Stepwise changes to a minibinder against UPF0311 protein E4J89_10225

The target is the bacterial UPF0311 protein E4J89_10225.

Target sequence: MTTNVDKNTPTTLSFGTENPSIGSIELEYAFSIRIDFTERVRFQTPAGKRSYVPAAGGEIWGPRLQGRVVGGSGADYAGVYGLDAHYMLEASDGSPIYIHNSGYLYPMDGSETRLDDPSWGGDREFYFRITPRFDAPVGPHDWLTRTIIVGTGQRVANPDHTVFTYYAVK

Starting binder: MEFVKEMDLDEFFELMREASENPSEVEFIALPLSLWKSLGNNLAAFRYGDYVYFVVHKKKKARIYRVPSLEELEREVR

Structure prediction before any mutation:
């Protein structure tokens, strides 16, 4: 019996305490981001249509992160089936946070993507799934740099914005 | 689960912006995805006063519900 082990670490528990079943994945809601957009720049490239979609700002709320999207700090460089966005965030404590928000977005009914039309998409069903990467300063937000995060998006027209919901993989 | 009120989605976003700037009054809650899904298309979950509140996205509205505790919520969605 090793009762003195409790001084340094729990004998039956670890930090984060309860380990789910070995070999399983669980998702836990972490935070949401609303991103507001400005005018898009759209053009045809040899590899397909592209849309450059600047971020005007936005809000971050949730148990693991609160703050805002830094307007003018970046944009989505969207393609036919996906998004590839780089933005700066500012946590409520003033900390800068970098996000590379990439993933897939396309209509599930097979119709052509019209991300340049604010009225398009209303009740339409999309596959909208994201796998962001973050960077953050040493401190209370650096858990973002060692946690796998996945998410979903919901585009809302009039006004044109997106709400992203992020889940930490446990 | 008790319905509390419904507000325009834009009003909800303004509340979230203000809450993010003044986090001392609202404690946001981390929920497992299974519980989050059981509550519908949720926008937020937080403790305020003696209740746990949940905000559900319904078209262009945010519908707010509450329960006395997280334990009670888990029992109601089983």
């Amino acid at each position: 019996m090793t009762t003195n082990v409790d001084k340094n670490t729990p004998t039956t528990l670890s930090f984060g305490t309860e380990n789910p079943s070995i070999g399983s994945i669980e998702l836990e809601y972490a935070f949401s981001i609303r991103i507001d957009f400005t005018e898009r720049v759209r053009f045809q490239t040899p590899a397909g249509k592209r849309s450059y979609v600047p971020a005007a700002g936005g809000e971050i709320w949730g148990p693991r992160l609160q703050g805002r999207v830094v307007g003018g700090s970046g944009a989505d460089y969207a393609g036919v089936y996906g998004l590839d966005a780089h933005y700066m965030l500012e946590a409520s404590d003033g900390s800068p946070i970098y996000i590379h928000n990439s993933g897939y977005l396309y209509p599930m009914d097979g119709s052509e993507t019209r991300l340049d039309d604010p009225s398009w998409g209303g009740d339409r069903e999309f596959y909208f799934r994201i796998t962001p990467r973050f960077d953050a300063p040493v401190g209370p937000h650096d858990w973002l740099t060692r946690t796998i995060i996945v998410g979903t998006g919901q585009r809302v027209a009039n006004p044109d914005h997106t709400v992203f919901t992020y889940y930490a993989v446990k | 689960m008790e319905f509390v009120k419904e507000m325009d989605l834009d009003e909800f976003f303004e509340l979230m912006r203000e809450a993010s700037e003044n986090p001392s009054e609202v404690e946001f809650i981390a929920l497992p995805l299974s519980l989050w899904k059981s509550l519908g298309n949720n926008l937020a979950a937080f403790r305020y006063g003696d209740y746990v509140y949940f905000v559900v996205h319904k078209k262009k509205k945010a519908r707010i519900y509450r329960v006395p505790s997280l334990e009670e919520l888990e029992r109601e969605v089983r």

All structures and all changes in binding here are computed predictions, not measurements.

Step 1 makes the replacement E21Y in the starting design, which serves as the first reference. Binder Glu21, in helix 1, only grazes target Ser92. In summary, E21Y moves predicted binding upward. Tyr21 lies against target Gly67 and Ser92, and binder His57 gains packing on target Gln154, while the backbone of binder Ser20 gives up its hydrogen bond to Ser92. Glycine leaves the target's backbone exposed, and a flat ring probably covers that patch better than a flexible, charged glutamate. The E21Y design becomes the reference.

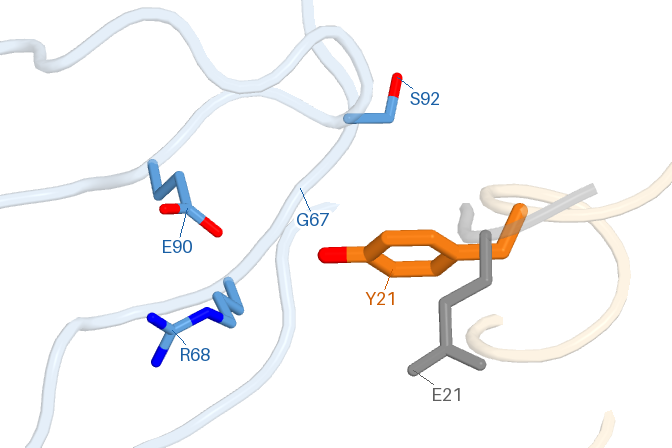
E21Y near target Gly67, Arg68, Glu90 and Ser92, with the old side chain in gray, the new one in orange and target residues in blue. Dashes in these pictures mark polar contacts in a single prediction; only those that persist from model to model count as bonds in the text.

Step 2 tries N42Q. Binder Asn42 sits in a loop and makes marginal contact with target Thr165. N42Q likely makes the binder looser than the reference, according to the prediction. The longer Gln42 packs on target Tyr29 and Tyr167, hydrogen bonds to Tyr167, and uses its backbone to bond to Thr165. Meanwhile binder Trp36 loses its packing on Tyr167. The glutamine may be displacing a more useful aromatic contact, so its new interactions need not add up to a gain. The reference stays.

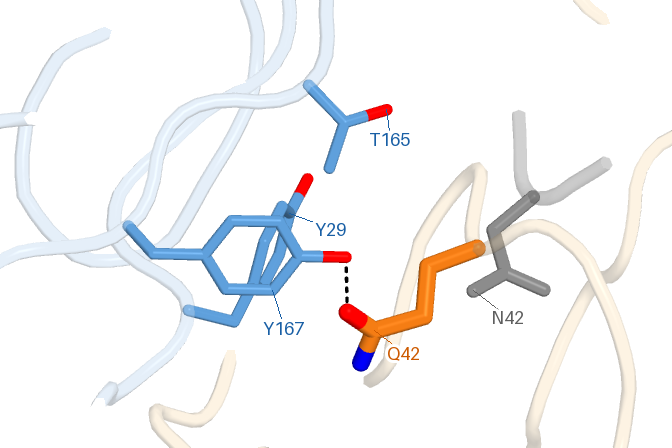
N42Q with target Tyr29, Thr165 and Tyr167.

Step 3 is A30I, at a binder loop position where alanine rests against target Glu28 and Pro63. The computed call on A30I is much worse. The variant has no reliable placement on the target, so its contacts cannot be read. A plausible cause is crowding: isoleucine is bulky and branches close to the backbone, in a spot occupied until now by a methyl group. Ala30 is kept.

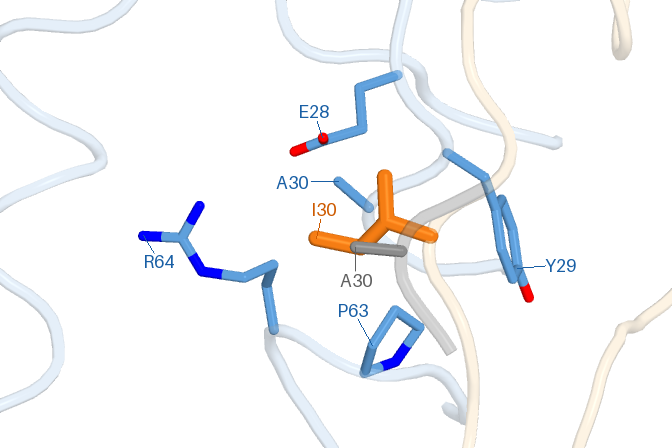
A30I, laid onto the earlier design's pose, with the target's Glu28, Tyr29, Ala30, Pro63 and Arg64.

Step 4 returns to binder Asn42 and its faint touch on target Thr165, this time with N42D. The variant is annotated as affinity-lowering in the prediction. Asp42 holds no lasting contact with the target, and neighboring binder Asn41 loses its hydrogen bond to target Gln154. Aspartate has nearly the shape of asparagine but carries a charge and cannot donate a side-chain hydrogen bond, which may unsettle the loop. The replacement is dropped.

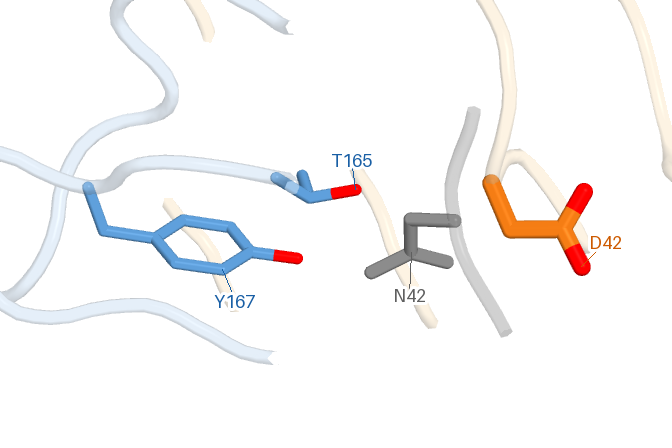
N42D with target Thr165 and Tyr167.

Step 5 tests F54Y in strand 3 of the binder, where Phe54 has no consistent contact with the target. Predicted binding after F54Y is reduced, tentatively. Tyr54 does not engage the target either, and the contacts offer no explanation. Any effect of the added hydroxyl is presumably indirect, perhaps through the binder's own packing. The reference is still the E21Y design.

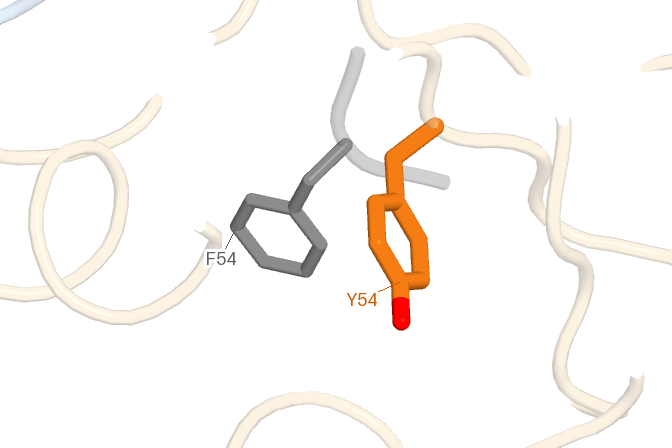
F54Y, with no target residue close enough to be drawn.

Step 6 introduces F28P. Binder Phe28 is a loop residue whose ring lies across target Trp61, Gly62 and Pro63. The direction of predicted binding for F28P is steeply downward. The binder shifts on the target, leaving Pro28 against Glu28 and Pro63. In the new position, binder Ala30 meets target Glu26, and binder Leu31 and Trp36 engage target Leu27. However, binder Phe12 comes off target Trp61, and binder Phe13 comes off target Arg34 and His161. Proline both removes the aromatic surface and constrains the backbone, and either could disturb the seating of helix 1. Phe28 remains.

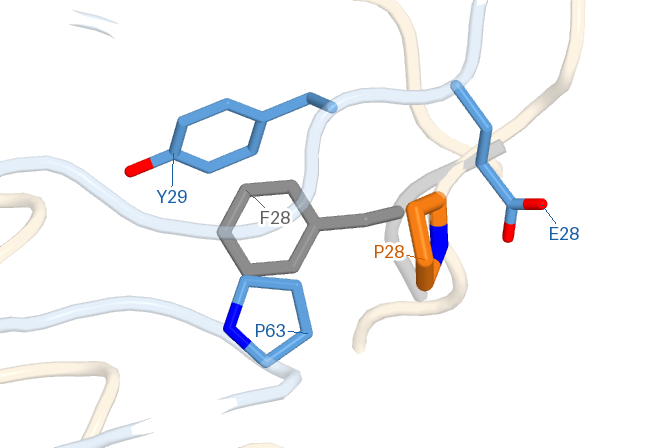
F28P, with the old binder laid onto the new pose, beside target Glu28, Tyr29 and Pro63.

Step 7 makes A45K in strand 2, where binder Ala45 has no stable target contact. A45K is expected to give a far looser binder than the reference. No dependable bound arrangement emerges, so contacts cannot account for the result. A long, charged lysine may not fit the space around the alanine, either within the binder or next to the target. Evidently a position can matter to the prediction without touching the target. The replacement is discarded.

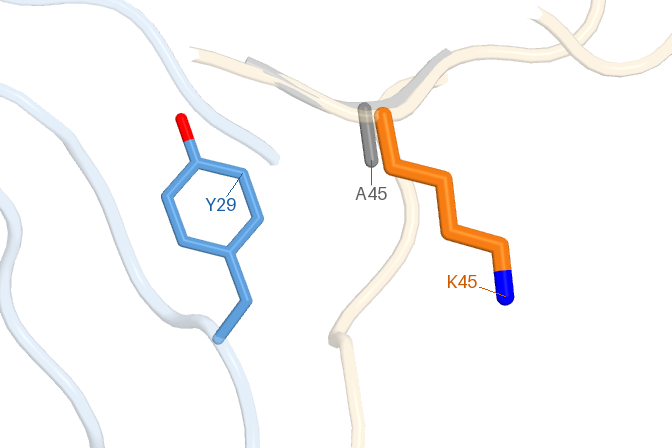
A45K, laid onto the earlier design's pose, with target Tyr29.

Step 8 combines F13L, S34K and N41K. Binder Phe13, in helix 1, packs among target Arg34, Trp61, His161 and Val163. Binder Ser34, in helix 2, has no regular partner on the target, and the loop residue Asn41 hydrogen bonds to target Gln154. The predicted call for the set is much worse. The binder finds no convincing position. Leucine offers less surface than the ring it replaces, Lys41 may forfeit the Gln154 bond, and both lysines add positive charge, but the blame cannot be divided among them. None is carried forward.

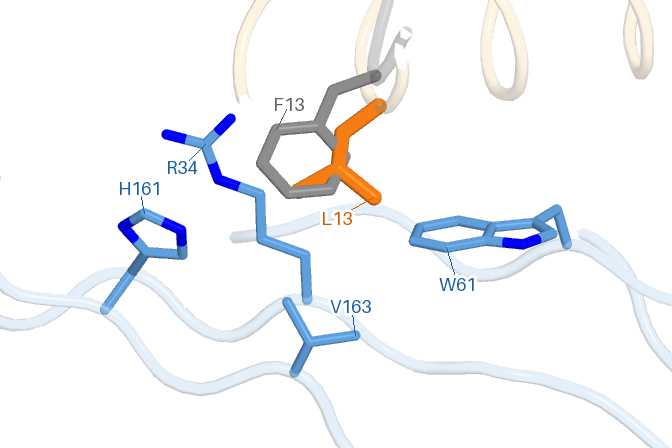
F13L, laid onto the earlier design's pose, with target Arg34, Trp61, His161 and Val163.

Step 9 brings together S20A, F28H and H57Y. Binder Ser20, in helix 1, hydrogen bonds to the backbone of target Ile60 and packs on Gln66. Binder Phe28 covers target Trp61, Gly62 and Pro63, and binder His57, in strand 3, bonds to target Gln154 and packs on it and Val156. This variant is annotated as strongly affinity-lowering, as computed. Its placement is too uncertain to assign contacts. Ala20 lacks the serine's hydroxyl, His28 is smaller and more polar than phenylalanine, and Tyr57 is larger than histidine. Any of these could contribute, and the reference is unchanged.

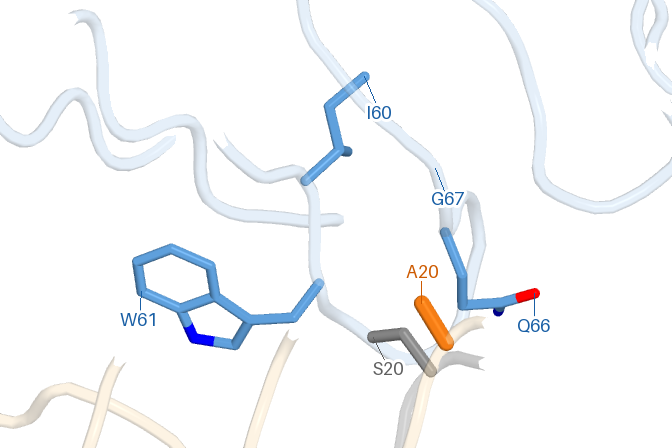
S20A with target Ile60, Trp61, Gln66 and Gly67.

Step 10 tries F28W, enlarging the binder ring that rests on target Trp61, Gly62 and Pro63. Modelled binding after F28W is reduced, tentatively. Trp28 keeps those partners and also reaches target Gln66, but binder Ser20 loses its hydrogen bond to the backbone of target Ile60. The larger ring may nudge the nearby part of helix 1 out of place. Taken with the proline and histidine variants, this suggests that phenylalanine has about the size and character the site accommodates. It stays.

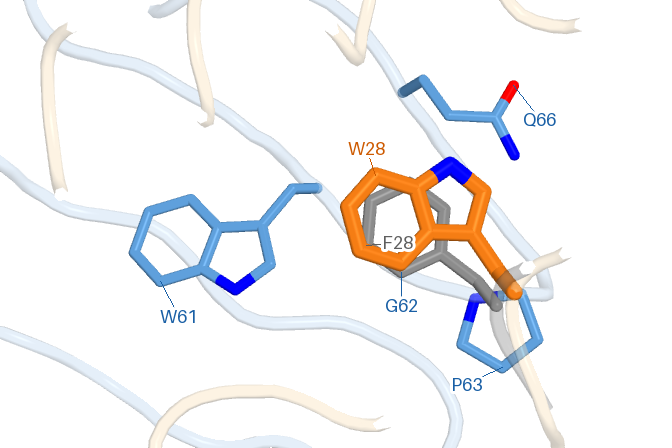
F28W with target Trp61, Gly62, Pro63 and Gln66.

Step 11 applies F13D, A30N and A44I. Binder Phe13 contacts target Arg34, Trp61, His161 and Val163, binder Ala30 contacts target Glu28 and Pro63, and binder Ala44, in strand 2, just brushes target Trp61. For this combination, predicted binding goes downward. The binder settles differently: Asp13 retains only Trp61, Asn30 hydrogen bonds to target Glu26 and packs on it and Glu28, and Ile44 meets target Tyr29. Binder Leu9, Arg17 and Ser20 pick up target Gln154, Trp61 and Gly62, respectively. Yet binder Phe12 and Met16 leave Trp61, and the bond from Ser20 to Ile60 disappears. The new contacts seem a poor trade for the hydrophobic cover on Trp61, though no single replacement can be held responsible. All are set aside.

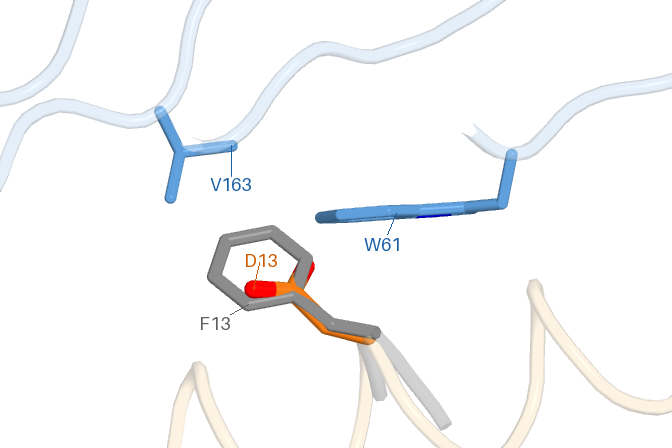
F13D, with the old binder laid onto the new pose, beside target Trp61 and Val163.

Step 12 joins P23L, N42Q and F54Y. Binder Pro23, in the loop after helix 1, has no persistent target contact, nor does Phe54, and Asn42 skims target Thr165. Together these likely make a tighter binder than the reference, as modelled. Leu23 packs on target Gln66, Gln42 packs on target Tyr29, and Tyr54 stays clear of the target. Binder Ala30 moves from target Glu28 and Pro63 to Tyr29, and binder Leu31 loses its backbone hydrogen bond with Tyr29.

N42Q and F54Y each fare worse alone, so it is tempting to credit the new leucine contact. P23L is never tested by itself, however, and Gln42 has different contacts here than in step 2, so the replacements may depend on one another. All three join E21Y in the new reference.

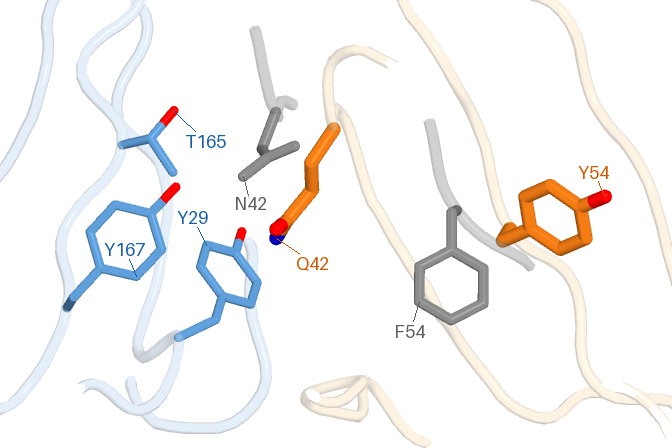
N42Q and F54Y with target Tyr29, Thr165 and Tyr167.

Step 13 makes F13A, at the binder position surrounded by target Arg34, Trp61, His161 and Val163. The call on predicted binding is much worse. The variant no longer takes up a well-defined position on the target. This time the replacement at position 13 is isolated, which supports the idea that the ring anchors helix 1 and that a methyl group leaves too much of the site empty. The reference stands.

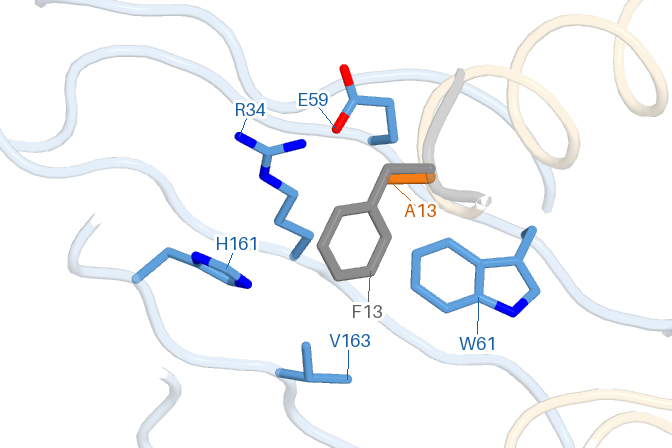
F13A, laid onto the earlier design's pose, with target Arg34, Glu59, Trp61, His161 and Val163.

Step 14 tests F13Y, again starting from binder Phe13 packed on target Arg34, Trp61, His161 and Val163. F13Y is annotated as affinity-enhancing in the prediction. Tyr13 preserves all of that packing and adds a hydrogen bond to His161. The site has both hydrophobic and polar walls, and tyrosine appears to serve both, keeping the ring that the leucine, aspartate and alanine variants lack while offering a hydroxyl to the histidine. F13Y enters the reference.

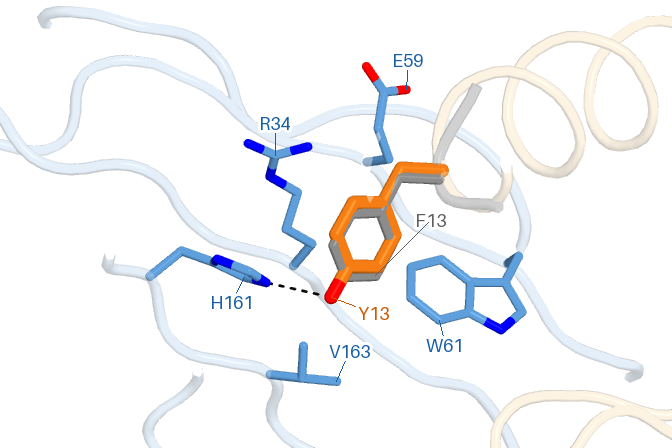
F13Y with target Arg34, Glu59, Trp61, His161 and Val163.

Step 15 groups D10N, Q42R and L43M. Binder Asp10, in helix 1, is now only loosely in touch with target Arg34 and Pro159. Binder Gln42 packs on target Tyr29, and the backbone of binder Leu43, in strand 2, hydrogen bonds to target Trp61. Predicted binding after these replacements is sharply reduced, tentatively. Asn10 and Arg42 have no settled contacts, and Met43 only grazes Tyr29 and Trp61, without the hydrogen bond. Binder Ala30 also comes away from Tyr29. Loosening around these aromatic residues may explain the fall, as may losing a negative charge near Arg34, but the effects are not separable. The set is not kept.

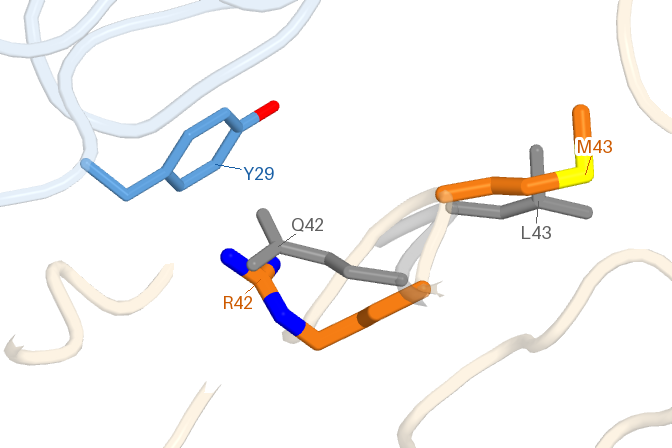
L43M and Q42R with target Tyr29.

Step 16 is R17A. Binder Arg17, in helix 1, packs against target Glu59 and forms a salt bridge with it. In summary, R17A sends predicted binding far downward. Ala17 still touches Glu59 but cannot pair with its charge. Since the packing survives in some form, the missing salt bridge is the likeliest cause. Arg17 is retained.

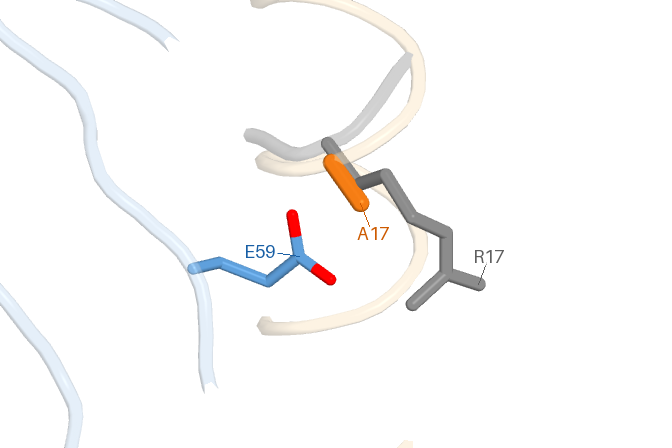
R17A with target Glu59.

The best design overall is the reference from step 14, which carries F13Y, E21Y, P23L, N42Q and F54Y. It is predicted to bind far better than the starting design, and its interface is modelled with confidence.

Final binder: MEFVKEMDLDEFYELMREASYNLSEVEFIALPLSLWKSLGNQLAAFRYGDYVYYVVHKKKKARIYRVPSLEELEREVR

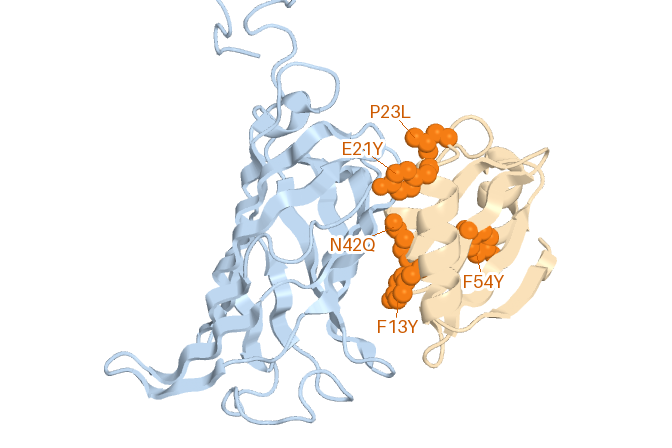
The whole final complex, with the target in pale blue, the binder in pale orange and the side chains that differ from the start as orange spheres.

The predictions favor a binder built around target Trp61, covered by binder Phe12, Tyr13, Met16 and Phe28 and hydrogen bonded to the backbone of Leu43. Binder position 13 does best with an aromatic ring, preferably tyrosine, which also bonds to target His161. Position 28 prefers phenylalanine over the other residues tried. Along helix 1, the predictions favor arginine at 17 to pair with target Glu59 and tyrosine at 21 to lie on target Gly67 and Ser92. The small hydroxyl of binder Ser20, bonded to the backbone of target Ile60, also looks worth preserving.

Around this center, binder Leu23 meets target Gln66, binder Ala30 and Gln42 meet target Tyr29, binder Leu33 rests on target Leu27 and Tyr167, and binder His57 bonds to target Gln154. Leu23, Gln42 and Tyr54 are supported only as a group. The predictions disfavor stripping the ring from binder position 13 or the charge from 17, placing proline or tryptophan at 28, and putting isoleucine at 30, aspartate at 42 or lysine at 45. They also caution against gaining a new contact at the cost of an established one.